# Reading a nanobody's interface with a DinB-like protein

Our starting design was a nanobody, modelled with all three CDR loops against its target, a DinB-like domain-containing protein.

Target sequence: MKKSNITKMPDYYDRYINLVEDIELLDAFDKSIEQIQQIDMEQLLLLGDRVYAPEKWTIKQIIQHITDTERVFTERTTRFARQDGVTPQGFDENLFAENAKVDHRTLESLLNEMKAVRLASRAMFEGFDDETIQNSGNNYNMEMSVLAMGYTMIGHQIHHFNIIKERYLPLLQG

Starting nanobody: QVQLQESGGGLVQAGGSLRLSCAASGSSISDKGMGWYRQAPGKQREFVAISYDDTERYAGSVKGRFTISRDNAKNTVYLQMNSLEPEDTAVYYCNVVGETYQYWGQGTQVTVSA

Modelled complex:
């Protein structure tokens, strides 16, 4: 199944889905894992805890936010695939970022966790047949297919990596 | 935590205009989706408009009459409502649409008289 097989593009989440190439979902997962592995650690270590504006997350908080969001979204995706009819609860991403207490963790440790979670997600999607992957559920006022959830997780990573490139890395030149 | 405060509702005659405001505090809205919903008596809350990035979407019933906009410097989102009809009578709610959670305001009443 490709991105073009999404039958109803969700409002708001299309901002993430549209960042992903129209390739097979599992190939898109593989590319996302390569993206994690190819991060320029030297630049991120040099950047440290700098932020581009008040109250923005540090790089470590962004990395953990991607991982935390994926854990929540894969739980929701499981429910949509199983068609249990439950509307999931949200979570407060700012509270999660603050309470993740990532300052004591290395950037490498956070990226290793992110990769491990992405590999688990890939395994879950690999197990879905064509009917199941088109099942949909209520992602809190937004109907989303299992297929759309998969591309959303990948696009969410791309979105945040683009923010790092466009907003954070320029701080090294100042 | 984001807190939302709607204002600008009121009584208006059919064909008239109103501008609703939604002031946000506790977090910046500049990188978030912002939406308007409404609930008429005895009906379910329904979508009106959403703004995220450079994109705006509208419910078919309000397209061409309503305009969502935002002022990131004031941390505020607006709904300009023109050519109002009695069917637009409802409590209007703004919300933040995020990937993980939605925050709602308390609502502001709009009443359109024939």
């Amino acid at each position: 199944m490709k991105k073009s097989n999404i039958t109803k593009m969700p409002d708001y989440y299309d901002r993430y889905i549209n960042l992903v190439e129209d390739i097979e979902l599992l190939d898109a997962f593989d590319k996302s894992i390569e993206q994690i592995q190819q991060i320029d650690m030297e630049q991120l270590l040099l950047l440290g805890d700098r932020v581009y504006a008040p109250e923005k997350w540090t790089i470590k908080q962004i990395i953990q936010h991607i991982t935390d969001t994926e854990r929540v979204f894969t739980e929701r995706t499981t429910r949509f695939a199983r068609q249990d009819g439950v509307t999931p609860q949200g979570f407060d991403e700012n509270l999660f970022a603050e309470n993740a207490k990532v300052d004591h963790r290395t950037l490498e440790s956070l990226l290793n966790e992110m990769k491990a979670v992405r590999l688990a997600s890939r395994a879950m999607f690999e197990g879905f047949d064509d009917e199941t992957i088109q099942n949909s559920g209520n992602n809190y006022n937004m109907e989303m297919s299992v297929l759309a959830m998969g591309y959303t997780m990948i696009g969410h990573q791309i979105h945040h990596f683009n923010i790092i490139k466009e907003r954070y890395l320029p701080l090294l030149q100042g | 935590q984001v807190q939302l405060q709607e204002s600008g509702g009121g009584l208006v005659q059919a064909g008239g205009s109103l501008r609703l405001s939604c002031a946000a505090s506790g977090s910046s809205i500049s990188d978030k989706g912002m939406g308007w919903y409404r609930q008429a008596p005895g009906k379910q809350r329904e979508f009106v408009a959403i703004s995220y990035d450079d994109t705006e979407r509208y419910a078919g019933s309000v397209k061409g009459r309503f305009t969502i906009s935002r002022d990131n410097a004031k941390n505020t989102v607006y709904l300009q409502m023109n050519s109002l009809e009695p069917e637009d009578t409802a409590v209007y709610y703004c919300n933040v649409v995020g990937e993980t959670y939605q925050y709602w305001g308390q609502g502001t009443q709009v009443t359109v008289s024939a």

Nothing here was made or tested in a laboratory, so every structure and binding effect is a prediction. Numbering runs sequentially along each chain, without an antibody scheme.

The binder's CDR2 lay against the target's Asp11–Arg15 stretch, while CDR1 supplied salt bridges to the target's Lys56 and Glu93. CDR3 reached target residues Tyr12, Tyr13, Tyr16, His65 and His156, and the loops around Phe91 and Tyr140. Each round changed the best design so far, which we'll call the reference.

## 1. Tyr52→Lys

Tyr52→Lys sharply reduced predicted engagement with the target. The CDR2 tyrosine had packed against the target's Asp11, Tyr12 and Asp14, hydrogen-bonding to Asp14 and the Tyr12 backbone. With lysine, no reliable pose emerged. A positive charge near aspartates apparently could not replace the ring and its hydroxyl.

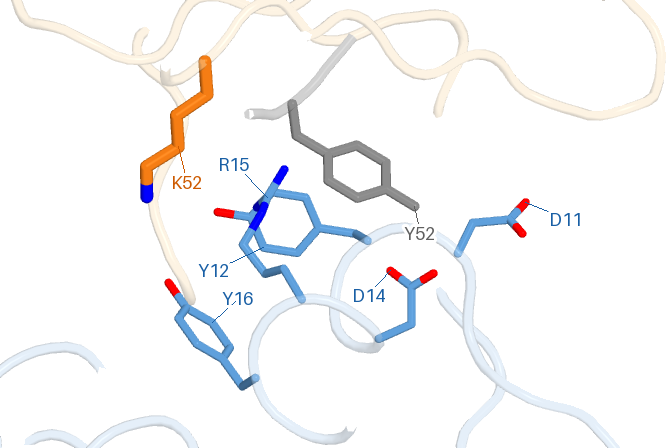
Tyr52→Lys near the target's Asp11, Tyr12 and Asp14, with the old side chain gray, the new one orange and target residues blue. Only one of the repeated predictions is pictured each time, with dashes for its possible hydrogen bonds; some don't hold up in repeat predictions, and the text doesn't count them.

## 2. Gly98→Val/Tyr101→Phe

For Gly98→Val/Tyr101→Phe, computed binding stayed about level. In CDR3, glycine had only grazed the target's Tyr12 and Tyr13, whereas valine rested against Glu93. The ring at 101 kept the target's Gly90 and traded Phe91 for Tyr140, suggesting its hydroxyl was dispensable. We kept neither change.

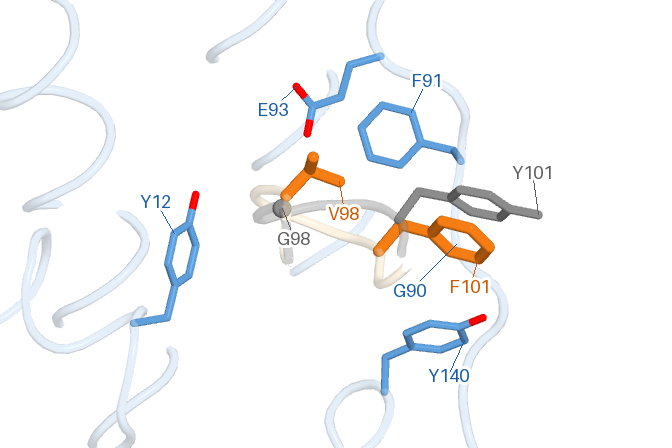
Gly98→Val/Tyr101→Phe beside the target's Tyr12, Gly90, Phe91, Glu93 and Tyr140.

## 3. Lys32→His/Gly33→Ile

The takeaway for Lys32→His/Gly33→Ile was that predicted binding deteriorated badly. In CDR1, lysine had paired with the target's Glu93, and glycine had brushed Tyr12. The variant found no convincing placement. Lost charge or added bulk could each have been responsible.

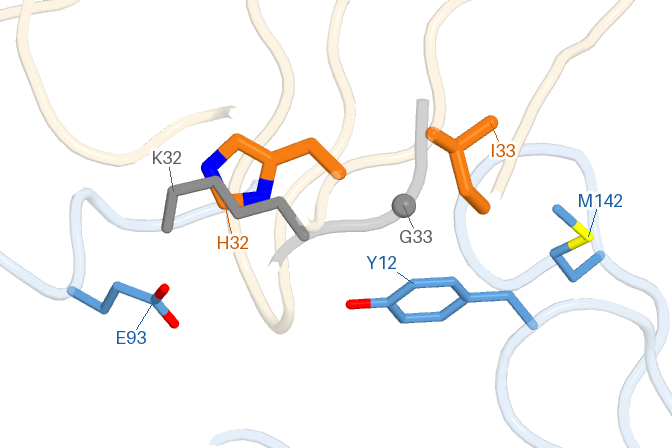
Lys32→His/Gly33→Ile with the target's Tyr12, Glu93 and Met142.

## 4. Asp31→Tyr/Asp53→Ser

Asp31→Tyr/Asp53→Ser was a large predicted regression from the reference. These aspartates, in CDR1 and CDR2, had formed salt bridges with the target's Lys56 and Arg15 respectively. Neither neutral replacement could do that, which may explain why the model settled on no trustworthy pose.

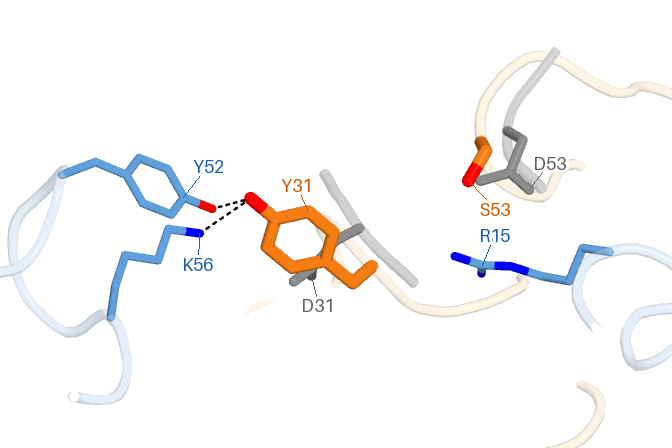
Asp31→Tyr/Asp53→Ser near the target's Arg15, Tyr52 and Lys56.

## 5. Thr100→Tyr/Tyr103→Val

Thr100→Tyr/Tyr103→Val had little effect on modelled binding. Like threonine, the new tyrosine packed against the target's Phe91 and bonded to it backbone to backbone, though the backbone bond to Arg76 disappeared. Valine gave up Tyr103's hydrogen bond to the target's Asp92. Those losses seemed tolerable, and the reference stood.

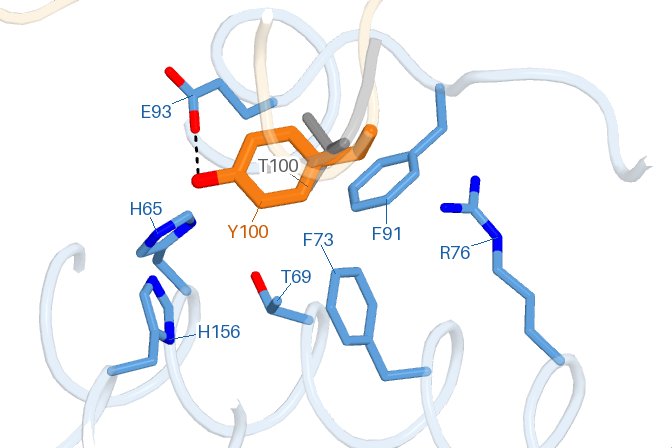
Thr100→Tyr among the target's Phe73, Arg76, Phe91 and Glu93.

## 6. Thr100→Ile

Against the reference, Thr100→Ile was predicted to leave binding essentially unchanged. Isoleucine exchanged threonine's contacts with the target's Arg76 and Phe91 for packing against Glu93, while the binder's Tyr101 picked up Asp92. The new contacts perhaps offset the old, and threonine stayed.

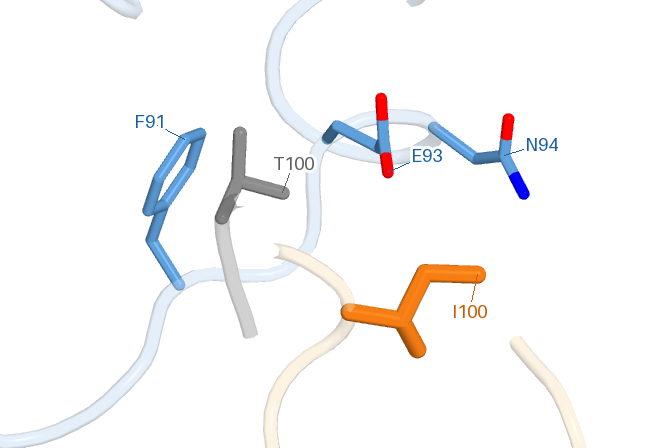
Thr100→Ile near the target's Phe91, Glu93 and Asn94, with the old binder overlaid on the new pose.

## 7. Thr100→Tyr/Gln102→Val

Thr100→Tyr/Gln102→Val cut predicted engagement steeply. Threonine had held the target's Arg76 and Phe91, and glutamine had lain against Tyr140, hydrogen-bonding to its backbone. No dependable pose remained. Since Tyr100 was tolerated in round 5, suspicion fell on the short, nonpolar valine, although it was never tried alone.

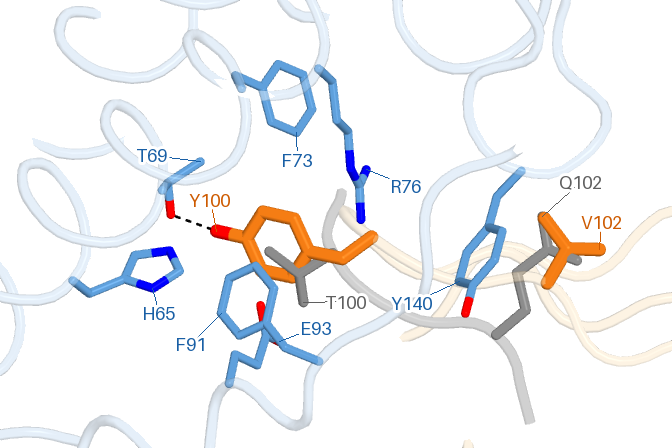
Thr100→Tyr/Gln102→Val with the target's Arg76, Phe91 and Tyr140.

## 8. Asp53→Ser

With Asp53→Ser alone, computed binding decreased. The salt bridge to the target's Arg15 dwindled to a glancing contact, and new packing between the binder's Tyr101 and the target's Asp92 did not compensate. The negative charge probably mattered, though this milder loss did not account for all of round 4.

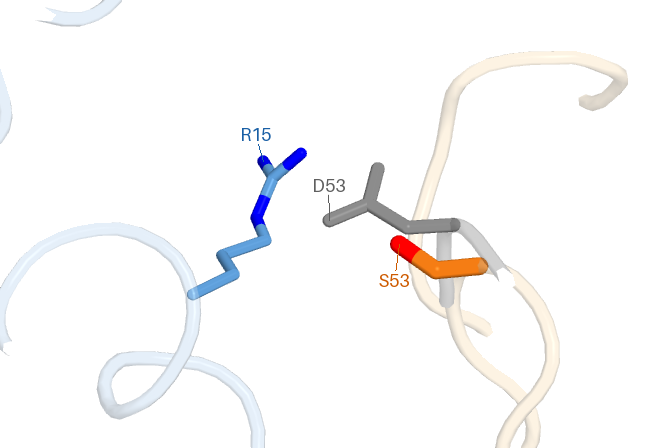
Asp53→Ser opposite the target's Arg15.

## 9. Tyr103→Arg

The takeaway for Tyr103→Arg was that predicted binding improved, making this the new reference. Arginine, at the end of CDR3, lost the hydrogen bond to the target's Asp92 and made no lasting contact itself. Elsewhere, the binder's Asp31 swapped its salt bridge with Lys56 for a backbone hydrogen bond to Tyr12, and its Ile50 packed against Asp11. The benefit may have been indirect, since the local contacts did not explain it.

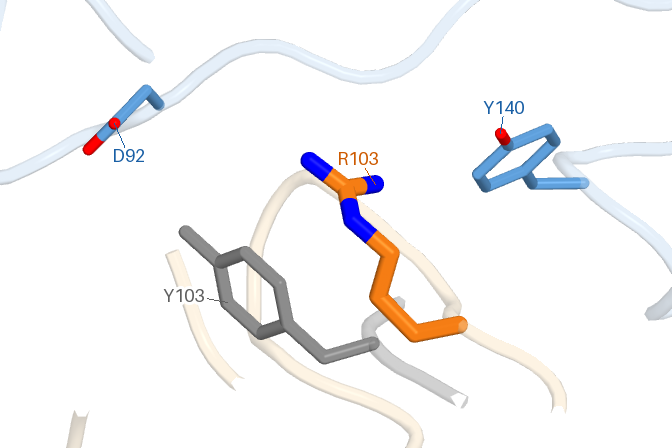
Tyr103→Arg near the target's Asp92 and Tyr140.

## 10. Tyr101→Ser

Tyr101→Ser fell far behind the new reference in predicted binding. Tyrosine had rested on the target's Gly90, whereas serine touched Asp92 and made a backbone bond with Phe91. The binder's Arg57 gained packing against Asp11 but lost its salt bridge to Asp14, and the recent Asp31 and Ile50 contacts vanished. The ring may have helped seat the whole binder.

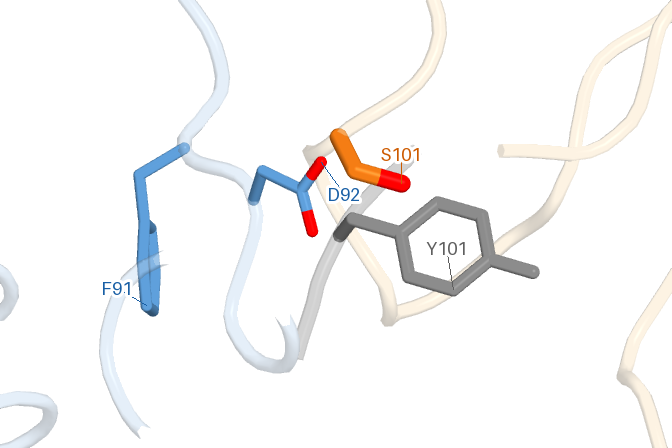
Tyr101→Ser beside the target's Phe91 and Asp92, with the old binder overlaid on the new pose.

## 11. Val97→Ile/Glu99→Thr

Val97→Ile/Glu99→Thr was favorable for modelled binding, and both changes joined Arg103 in the reference. Isoleucine kept valine's packing against the target's Tyr12 and Tyr13. Threonine preserved the backbone bond to Tyr13 and the packing and hydrogen bond with Tyr16, but gave up glutamate's bonds to His65, His156 and His160. It also removed a negative charge near the target's Glu93. Less repulsion, a fuller hydrophobic fit, or both could explain the gain.

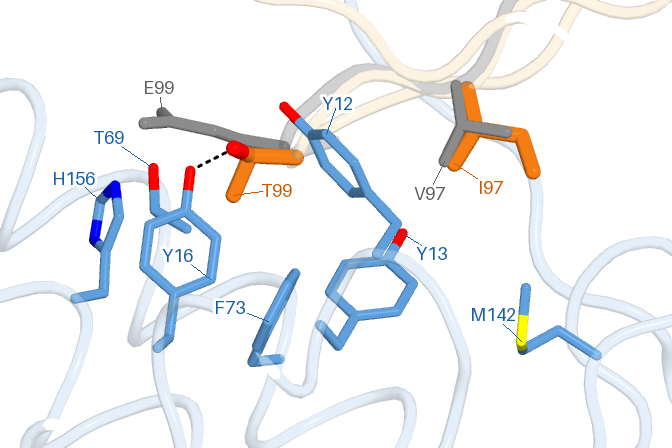
Val97→Ile/Glu99→Thr among the target's Tyr12, Tyr13, Tyr16 and His156.

## 12. Gln102→Glu

Against the reference, Gln102→Glu was predicted to make a much poorer binder. Packing against the target's Tyr140 gave way to a backbone hydrogen bond, and the pose shifted. The binder's Asp31 returned from Tyr12 to Lys56, its Ile50 left Asp11, and its Arg57 lost the bridge to Asp14. Because glutamate is nearly glutamine's shape, its charge was the likely problem.

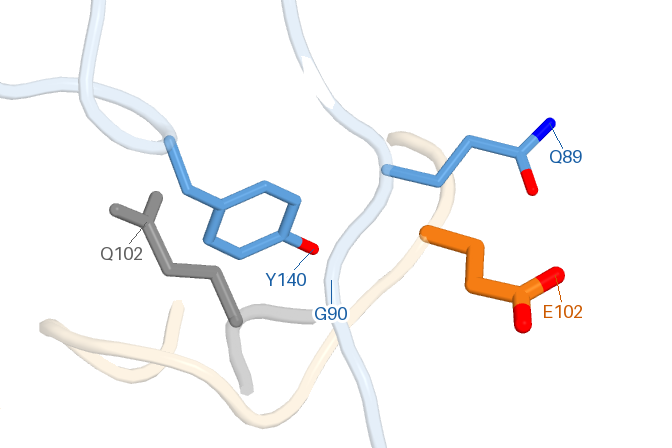
Gln102→Glu near the target's Gln89, Gly90 and Tyr140, with the old binder overlaid on the new pose.

## 13. Thr99→Glu/Thr100→Ile

Thr99→Glu/Thr100→Ile reduced predicted engagement. Glutamate regained the target's histidines but again sat near Glu93. Isoleucine added packing against the target's Thr69 and Phe73 while giving up threonine's side-chain hydrogen bonds to Glu93 and the Phe91 backbone. The binder's Asp31 and Gly98 also lost backbone bonds, to Tyr12 and Tyr13 respectively. Ile100 had been neutral in an earlier background, which pointed toward the glutamate without proving it responsible.

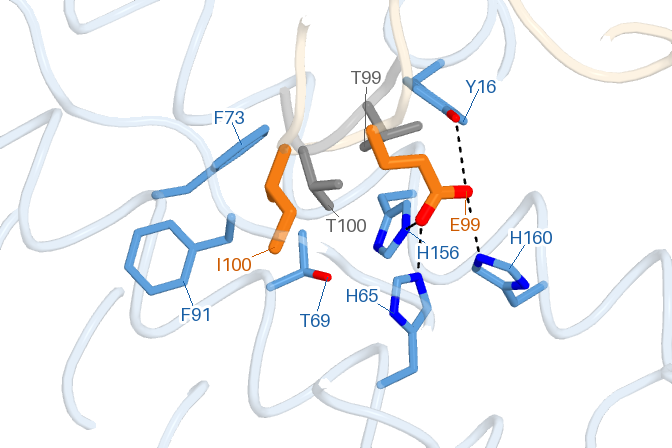
Thr99→Glu/Thr100→Ile among the target's Tyr16, His65, Thr69, Phe73, Phe91 and His156.

## 14. Tyr52→Gln

For Tyr52→Gln, computed binding dropped heavily. Tyrosine's packing and hydrogen bonds along the target's Asp11, Tyr12 and Asp14 gave way to no credible pose at all. Neutral glutamine fared as lysine had, suggesting that polar groups were not enough without the aromatic ring.

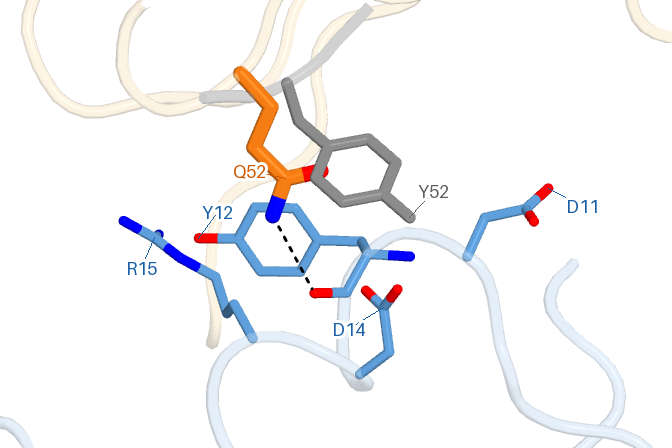
Tyr52→Gln against the target's Asp11, Tyr12, Asp14 and Arg15.

## 15. Thr99→Glu/Tyr101→Ser

The takeaway for Thr99→Glu/Tyr101→Ser was that predicted binding deteriorated greatly. Glutamate reached the target's His65 and His156, but brought its charge near Glu93 and lacked threonine's backbone bond to Tyr13. Serine only skimmed Phe91 and Tyr140, much as tyrosine had skimmed Gly90 and Phe91. The pose moved, breaking the binder's Asp31 and Ile50 contacts and the backbone pairing of its Thr100 with Phe91. This echoed round 10, again hinting at a positioning role for the ring.

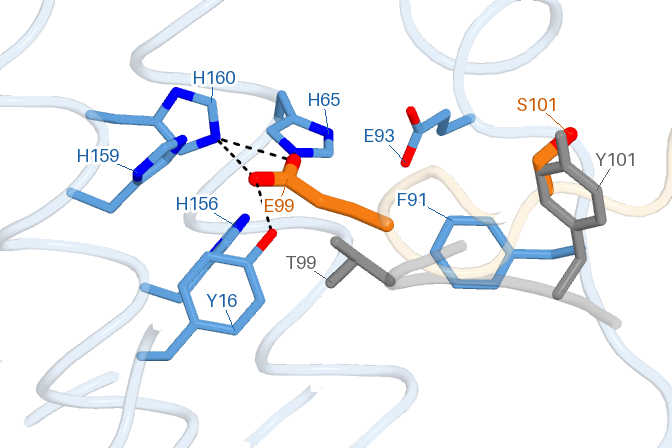
Thr99→Glu/Tyr101→Ser with the target's Tyr16, His65, Phe91, Glu93 and His156.

## What the target wanted

The best design came from round 11 and carried Val97→Ile/Glu99→Thr/Tyr103→Arg. It was predicted to bind far better than the start, with moderate confidence in the modelled interface.

Final nanobody: QVQLQESGGGLVQAGGSLRLSCAASGSSISDKGMGWYRQAPGKQREFVAISYDDTERYAGSVKGRFTISRDNAKNTVYLQMNSLEPEDTAVYYCNVIGTTYQRWGQGTQVTVSA

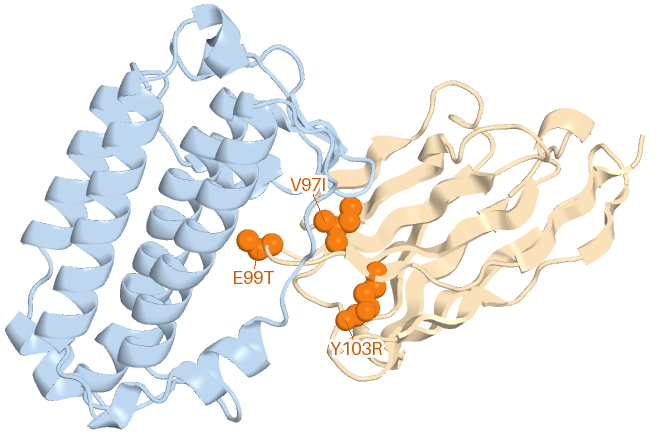
The final complex, with the target pale blue, the binder pale orange and side chains that differ from the start as orange spheres.

In CDR2, the predictions favored tyrosine at 52, lying across the target's Asp11, Tyr12 and Asp14, and aspartate at 53, facing Arg15. The binder's Ile50 and Arg57 completed that patch, though neither was varied.

In CDR3, they favored hydrophobic isoleucine at 97 against the target's Tyr12 and Tyr13, together with small, neutral threonine at 99 against Tyr16. Binder position 100 tolerated larger residues, but threonine's hydrogen bonds suited the target's Phe91 and Glu93. The models also preferred an aromatic ring at 101, neutral glutamine at 102 against the target's Tyr140, and arginine at 103, despite its lack of a steady partner.

The predictions argued against removing the rings at 52 or 101, neutralizing Asp53, or placing glutamate at 102. More tentatively, they discouraged valine at 102, the paired changes at 32 and 33, and glutamate at 99, where extra hydrogen bonds came with a like charge nearby.